Student: The target is a STAS domain-containing protein from Sporosarcina, possibly just one domain of it: MAGIEILDNGILIVTLRGELDNHQANQIRTHISTSIFTGQVRAIIWNLEGLGFMDSAGIGLILGRMRDLVPSNGETLILNPTPTMEKIFNFSGLGSTIRHCTVDKAIGEIGGVLHEQ

The starting binder is a nanobody: QVQLQESGGGLVQAGGSLRLSCAASGNINSSIIIGWYRQAPGKEREFVAGILGGNTNSADSVKGRFTISRDNAKNTVYLQMNSLKPEDTAVYYCAAYDIRTDREYWGQGTQVTVSS

Co-folded model of the target and the binder:
């Protein structure tokens, strides 16, 4: 089951584990889209560290939410994909969103805090 | 196995349009990403547009001008290129990545030249 957490600053953290199938992707899509439309979400961090498999439904989930964020100039980061998944993202044009870092570091990159000292 | 053959390249004036085709041999299914990449002289190869199942994406530099589409009956992926600029001059490659087998397939490329 995916973990979904919305931080006070509007960063949505989606943690995917194991295998992402069509049913799970659709449930996550509906939940996240609602949060975006209500103005709660400014950025999405996709934490893929524990994810072993993803198909076209998973790519569509990420691309669709990335597009949902465009009106608000929202940001998307994809964390710690496996090498195979990294190829999928690169071939889909998402390579610039990939980070190999902790969730906390990714939050810092997005959070808009100019000085973290 | 997948074999890819590009066609439709050529010389076109700035502001013009061109349609590239990528004919695939073999079975193209929802686990295969097909895309277009380009390489201008002296530059690195860059992503242009891709399609996986019903999902498409394109590079920011071509958004609104280039459209990728697929004809499943003909096993062919198209790149419709509108409002062409001299900066679009490059060799355009069709490429496929099979998620299930972790294999990449590349066409030989087709030259697109946009004159001012």
């Amino acid at each position: 089951m995916a973990g979904i957490e919305i931080l006070d600053n509007g960063i949505l953290i989606v943690t995917l584990r194991g295998e992402l199938d069509n049913h799970q992707a659709n449930q996550i899509r509906t939940h996240i889209s609602t949060s975006i439309f209500t103005g709660q979400v400014r950025a999405i961090i996709w934490n893929l560290e524990g994810l072993g498999f993803m198909d076209s439904a998973g790519i569509g989930l990420i691309l669709g939410r990335m597009r949902d964020l465009v009106p608000s100039n929202g940001e998307t980061l994809i964390l710690n994909p496996t090498p195979t998944m990294e190829k999928i993202f690169n071939f889909s044009g998402l390579g610039s969103t990939i980070r190999h870092c902790t969730v906390d570091k990714a939050i810092g990159e997005i959070g808009g805090v100019l000085h973290e000292q | 196995q997948v074999q890819l053959q590009e066609s439709g390249g050529g010389l076109v004036q700035a502001g013009g349009s061109l349609r590239l085709s990528c004919a695939a041999s073999g079975n193209i299914n929802s686990s295969i990403i097909i895309g277009w990449y380009r390489q201008a002289p002296g530059k690195e190869r860059e992503f242009v547009a891709g399609i996986l199942g019903g999902n498409t994406n394109s590079a920011d530099s071509v958004k609104g001008r280039f459209t990728i589409s697929r004809d499943n009956a003909k096993n062919t992926v198209y790149l419709q290129m509108n409002s062409l600029k001299p900066e679009d001059t490059a060799v355009y490659y069709c490429a496929a990545y099979d998620i299930r087998t972790d294999r990449e397939y590349w066409g030989q490329g087709t030259q697109v030249t946009v004159s001012s």

Where does it sit?

Tutor: On target helices bearing S56 to R67 and T84 to L94, and the adjoining loops. Several binder side chains surround target F91. Numbering is sequential along each chain, not by an antibody scheme. All structures and outcomes here are computed predictions about the interface, not measurements.

Student: Does Y97H with D102I, both in CDR3, improve binding?

Tutor: No, predicted binding declines sharply. Binder Y97 lies against target K87, I88 and F91, and binder D102 forms a salt bridge with that lysine. The variant cannot be placed reliably, so neither mutation can be singled out.

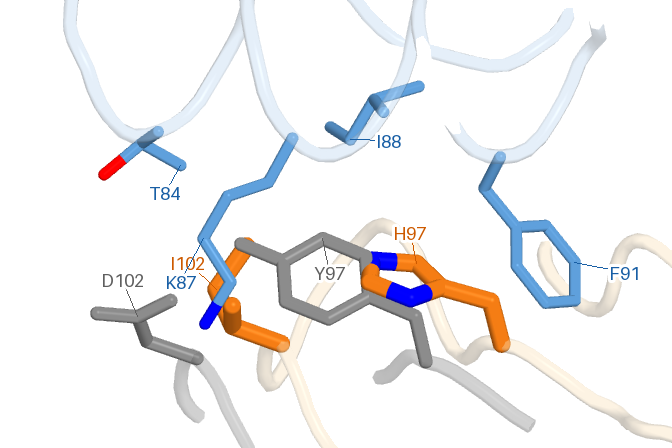
Y97H and D102I, old side chains gray and new orange, with target T84, K87, I88 and F91 in blue. In every panel, a dashed line is a polar contact in that particular model; the description keeps to bonds found in a majority of the models.

Student: Is A95G, in CDR3, favourable?

Tutor: Yes, it is predicted to be highly favourable, and becomes the running best. Alanine only grazes target F91 and glycine makes no steady contact, but binder F47 now reaches that ring. Removing the methyl group may let the surfaces settle together.

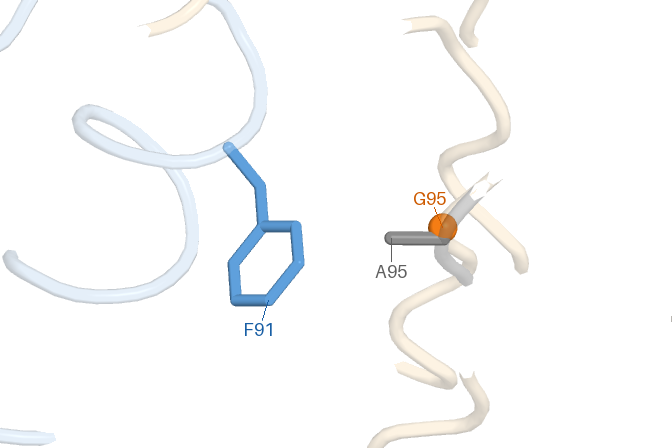
A95G beside target F91.

Student: Does N55E, in CDR2, bind more tightly or more loosely than the running best?

Tutor: More loosely, in the model. Asparagine's hydrogen bond to the target S56 backbone gives way to a salt bridge with target R67 and contacts with G60, L63 and G64. Binder L52 also shifts. These contacts leave the decline unexplained.

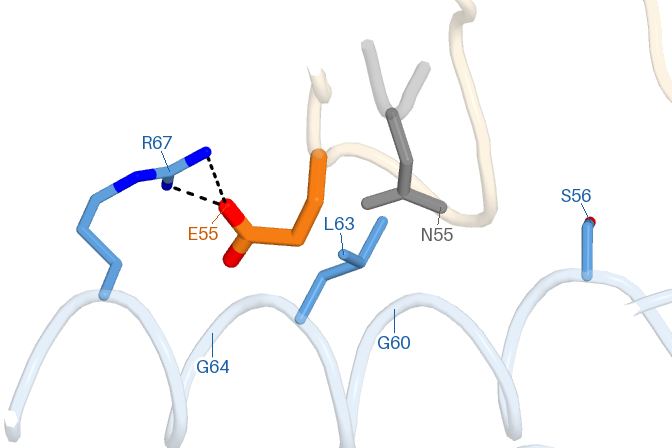
N55E with target S56, G60, L63, G64 and R67.

Student: What is expected from N55E with Y97F?

Tutor: Probably diminished binding. The bridge to target R67 forms again, but phenylalanine, lacking tyrosine's hydroxyl, loses target K87. Binder I33 also leaves target I88, and binder F47 leaves target F91.

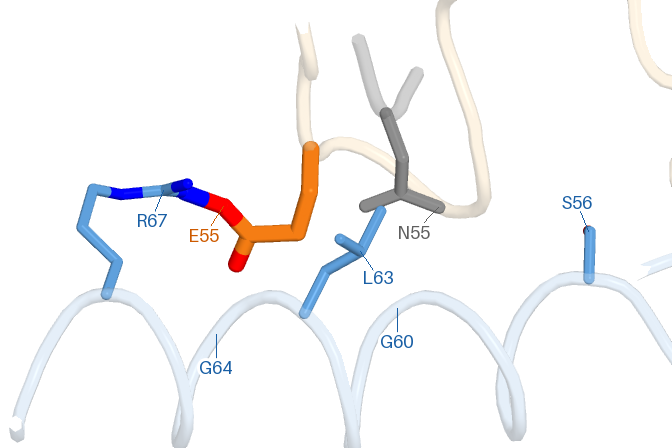
N55E near target S56, L63 and R67.

Student: Should I expect I33L with I34V, in CDR1, to boost binding?

Tutor: No, expect a decline. Leucine keeps target F91 but trades I88 for S92, while position 34 has no steady contact either way. Binder F47 and E104 both lose target F91, suggesting a disturbed fit.

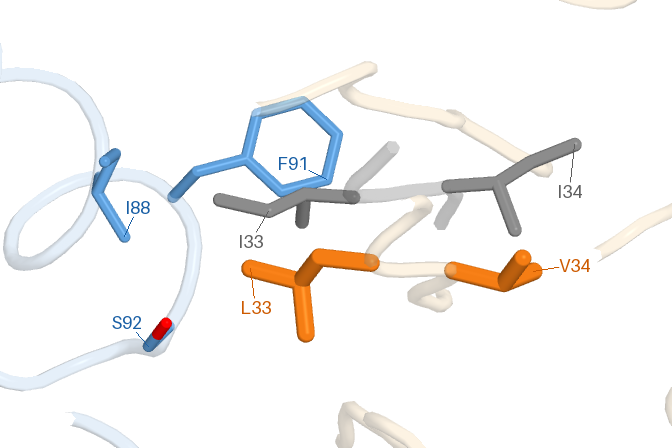
I33L and I34V with target I88, F91 and S92.

Student: Would Y97L loosen the hold?

Tutor: Yes, the modelled hold loosens. Leucine still meets target K87, I88 and F91, but binder I33, F47 and N55 each lose a contact, perhaps outweighing gains along CDR3.

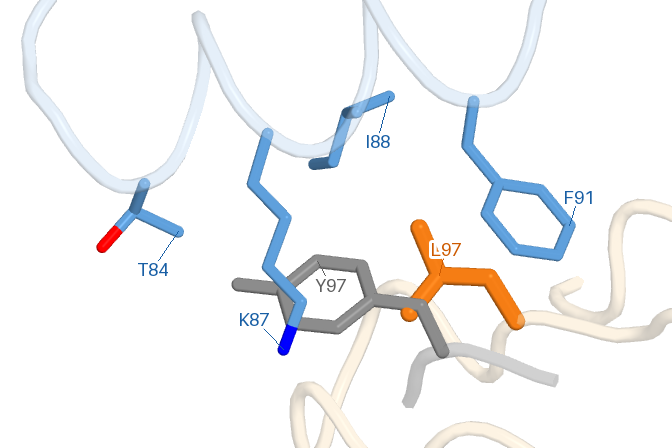
Y97L with target T84, K87, I88 and F91.

Student: Does I99S with D102W, in CDR3, improve binding?

Tutor: No, predicted binding falls steeply. Serine leaves target I88 for D55 and the S56 backbone, while tryptophan lies against target F53 and T84. Giving up both a hydrophobic contact and the salt bridge to target K87 is plausibly costly.

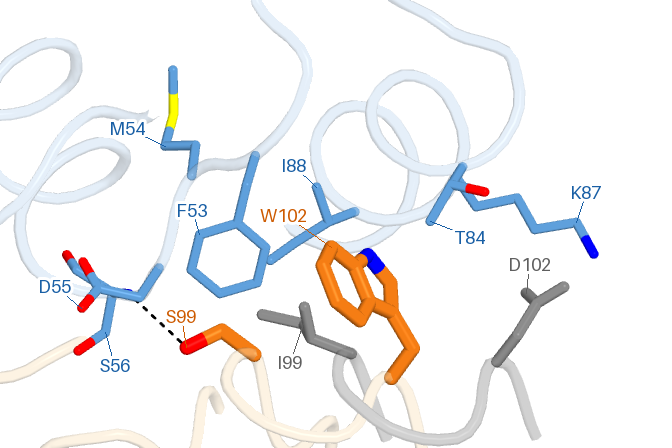
I99S and D102W with target F53, D55, S56, T84, K87 and I88.

Student: Is G53L in CDR2 favourable together with A96Y, I99Y and E104Y in CDR3?

Tutor: No, it is predicted to be unfavourable. Leucine gains target S56 and I59, while binder L52 and N55 lose that serine. The tyrosines largely preserve existing packing, but position 104 forfeits its salt bridge to target K87, which may contribute.

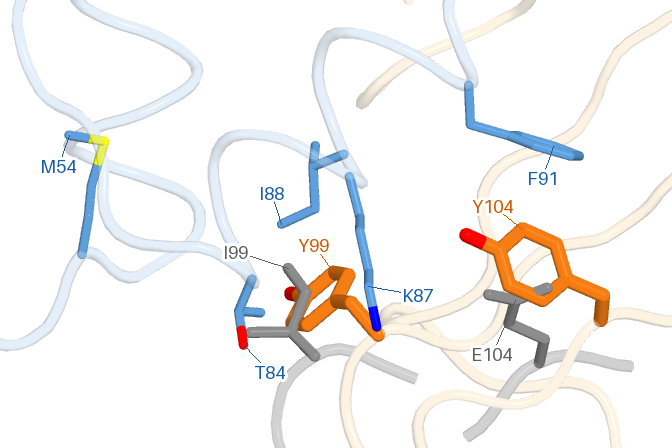
I99Y and E104Y with target K87, I88 and F91.

Student: Does I33V with A96P bind more tightly or more loosely?

Tutor: Far more loosely, by prediction, with no dependable placement. Valine shortens a side chain touching target I88 and F91, and proline may distort the base of CDR3, but both explanations are inferences.

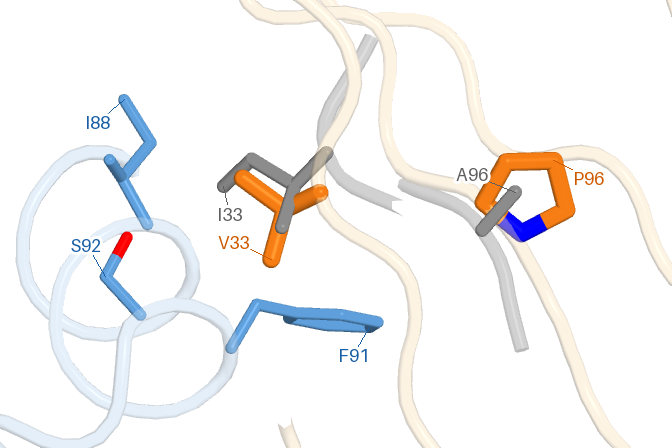
I33V and A96P with target I88, F91 and S92.

Student: What is expected from N29D, in CDR1, with I33F, N55E and Y97L?

Tutor: Probably improved binding, and all four enter the running best. Binder F33 meets target F91 and S92 instead of I88 and F91, E55 pairs with target R67, and L97 covers target I88 and F91. Position 29 still makes no steady contact. Binder S30 and N57 gain hydrogen bonds to target S56 and G93. N55E and Y97L each fare worse alone, so context appears to matter.

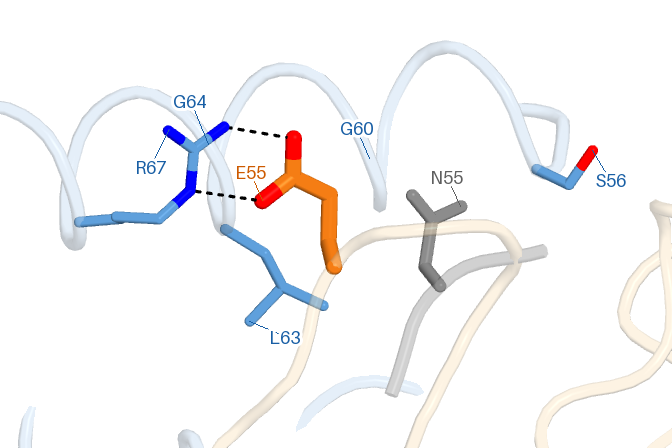
N55E beside target L63, G64 and R67.

Student: Should I expect a boost from S31H, N57H, I99F and E104Q, spread across the three CDRs?

Tutor: No, expect a decline. Position 31 still only skims target S56, position 57 loses its hydrogen bond to target S92, and position 99 loses target D55. The salt bridges from binder 102 and 104 to target K87 both disappear, a plausible cost.

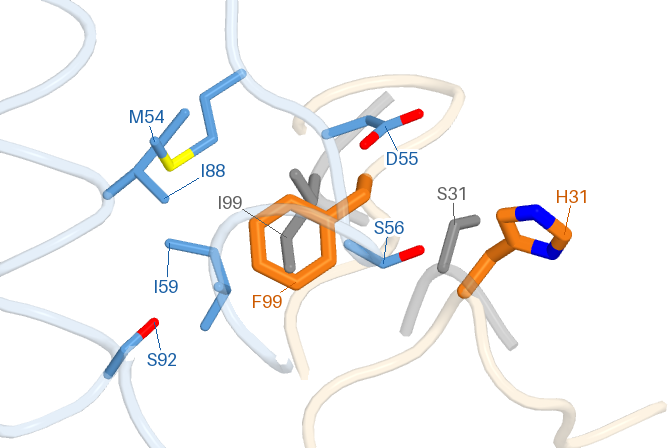
I99F and S31H with target D55, S56, I59 and I88.

Student: Would F33T, L97I, I99W and E104W loosen the hold?

Tutor: Yes, greatly, in the prediction. The original residues cover much of the site, including target I59, K87, I88 and F91. Their replacements yield no trustworthy arrangement, so new contacts cannot explain the result.

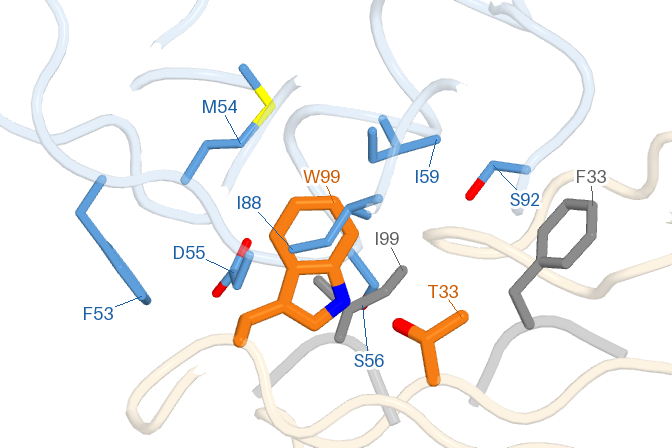
I99W and F33T with target D55, I59, I88 and S92.

Student: Does combining E55D, N57D, G95Y and I99M improve binding?

Tutor: No, predicted binding drops heavily, and the placement is uncertain. The shorter aspartate at 55 might miss target R67, or tyrosine at 95 might crowd target F91, but no mutation is isolated.

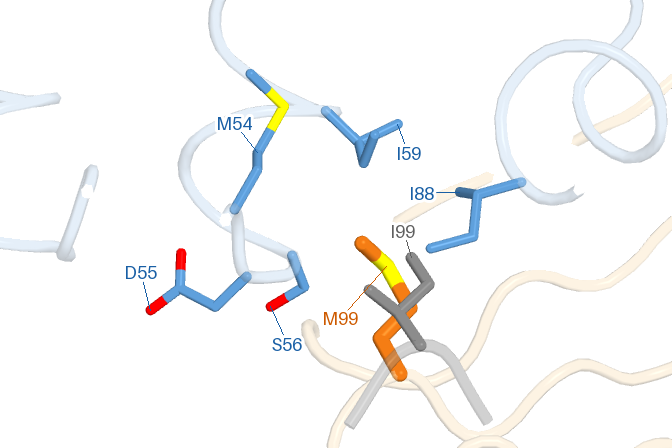
I99M, laid onto the earlier design's pose, with target D55, S56, I59 and I88.

Student: Is S30R, in CDR1, favourable with E55R?

Tutor: No, it is computed to be very unfavourable. Position 30 loses its backbone hydrogen bond to target S56. Position 55 loses its bridge to target R67 and brings positive charge near target R29 and R65, suggesting repulsion.

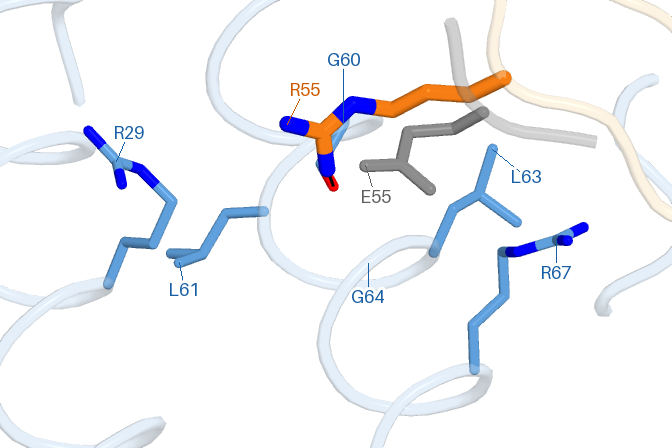
E55R with target R29, G60 and R67.

Student: Does E104L bind more tightly or more loosely?

Tutor: Much more loosely, in the model. Leucine retains target F91 but loses both packing and the salt bridge with K87. This single mutation suggests that a hydrophobic side chain cannot replace the acid here.

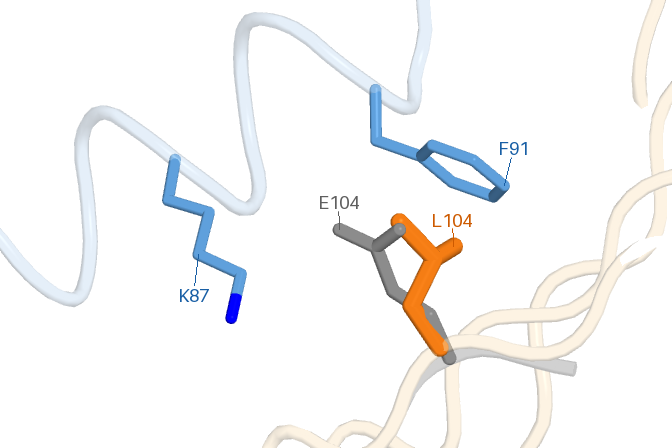
E104L with target K87 and F91.

Student: What is expected from reverting position 33 with F33I?

Tutor: Probably greatly diminished binding. Isoleucine keeps target F91 but swaps S92 for I88, and binder I99 loses target I59. In this background, the larger aromatic ring seems to fill the space better.

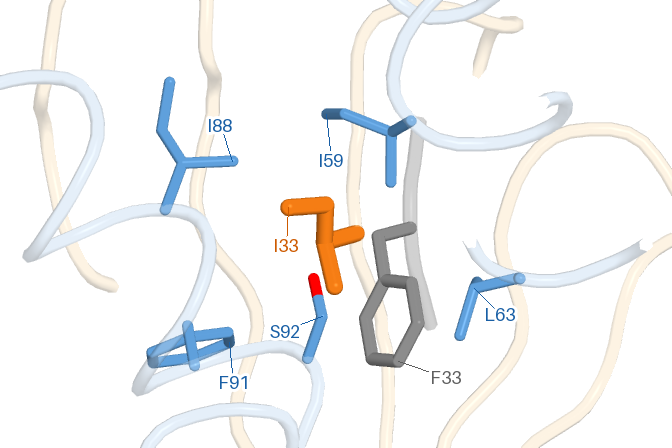
F33I with target I59, I88, F91 and S92.

Student: Should I expect S31Q with D102Q to boost binding?

Tutor: Yes, a boost is predicted, and both join the running best. Where serine hardly reaches, binder Q31 touches target D55 and hydrogen-bonds to the side chain and backbone of target S56. Binder Q102 gives up its salt bridge and backbone hydrogen bond to target K87, but rests against that lysine, T84 and I88. Glutamine's longer reach may help at either position.

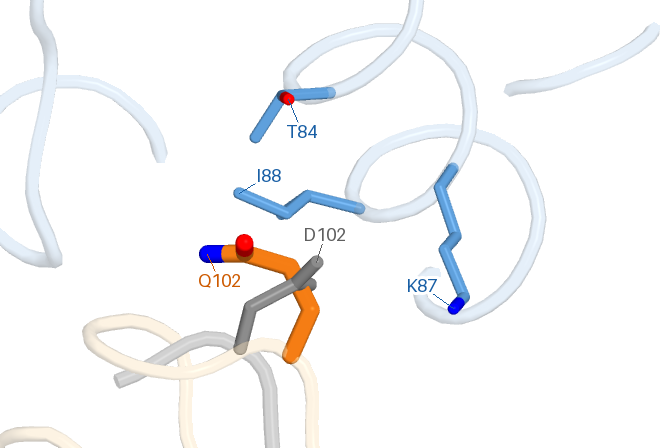
D102Q with target T84, K87 and I88.

Student: Would F33Y with G95A loosen the hold?

Tutor: Yes, the predicted hold loosens. Tyrosine adds a hydrogen bond to the target S92 backbone, but binder N57 loses its bond to target G93. Alanine, like glycine, only brushes target F91, though the earlier A95G result makes its methyl group a suspect.

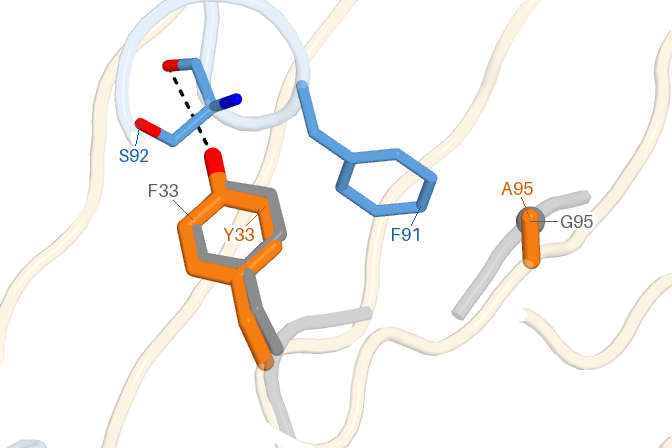
F33Y and G95A with target F91 and S92.

Student: Do L52D, G54S and E55K in CDR2, with Q102E, improve binding?

Tutor: No, predicted binding declines severely. Aspartate loses leucine's close fit against target S56 and I59, and lysine faces target R67 with a like charge. Position 54 stays marginal, while binder E102 hydrogen-bonds to target T84 and K87 but loses I88. Lost packing and repulsion may both contribute.

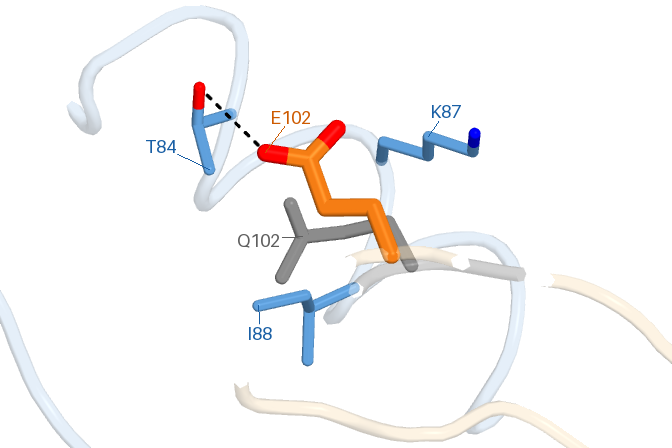
Q102E with target T84, K87 and I88.

Student: Which design is best overall?

Tutor: The one carrying N29D, S31Q, I33F, N55E, A95G, Y97L and D102Q. It is predicted to bind far better than the start, with a confidently modelled interface: QVQLQESGGGLVQAGGSLRLSCAASGNIDSQIFIGWYRQAPGKEREFVAGILGGETNSADSVKGRFTISRDNAKNTVYLQMNSLKPEDTAVYYCGALDIRTQREYWGQGTQVTVSS

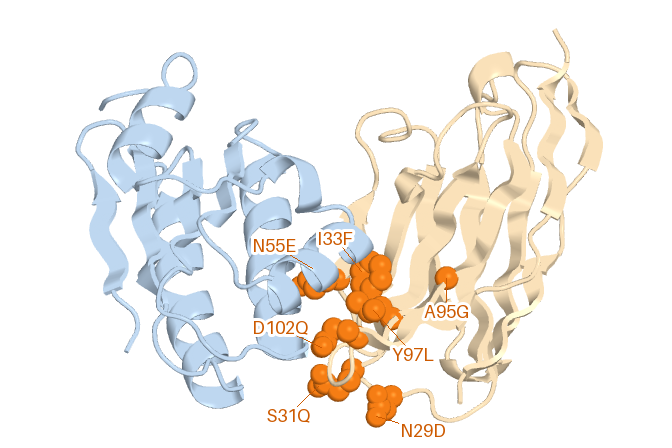
The final complex, target pale blue and binder pale orange, with side chains that differ from the start as orange spheres.

Student: What does this target want from a binder?

Tutor: The predictions favour a largely hydrophobic cradle around target F91 and its neighbours, made from binder F33 and L97 and framework Y37, F47 and W106. Single mutations support phenylalanine at 33, glycine at 95 and glutamate at 104, although that glutamate's bridge to target K87 is not evident in the final design.

They also favour keeping hydrophobic binder L52 against target I59, and I99 against target I88. Around these sit polar contacts: binder S30 and Q31 to target S56, N57 to the target S92 and G93 backbone, Q102 beside target K87, and E55 to target R67. The glutamines are tested only together, and binder E55 and L97 appear in an improvement only with other mutations.

The predictions disfavour variants with positive charge at binder 55, no acid at 104, small polar residues at 33, 52 or 99, or added bulk at 95, though most of that evidence comes from combined mutations. A new salt bridge or hydrogen bond alone does not ensure better predicted binding.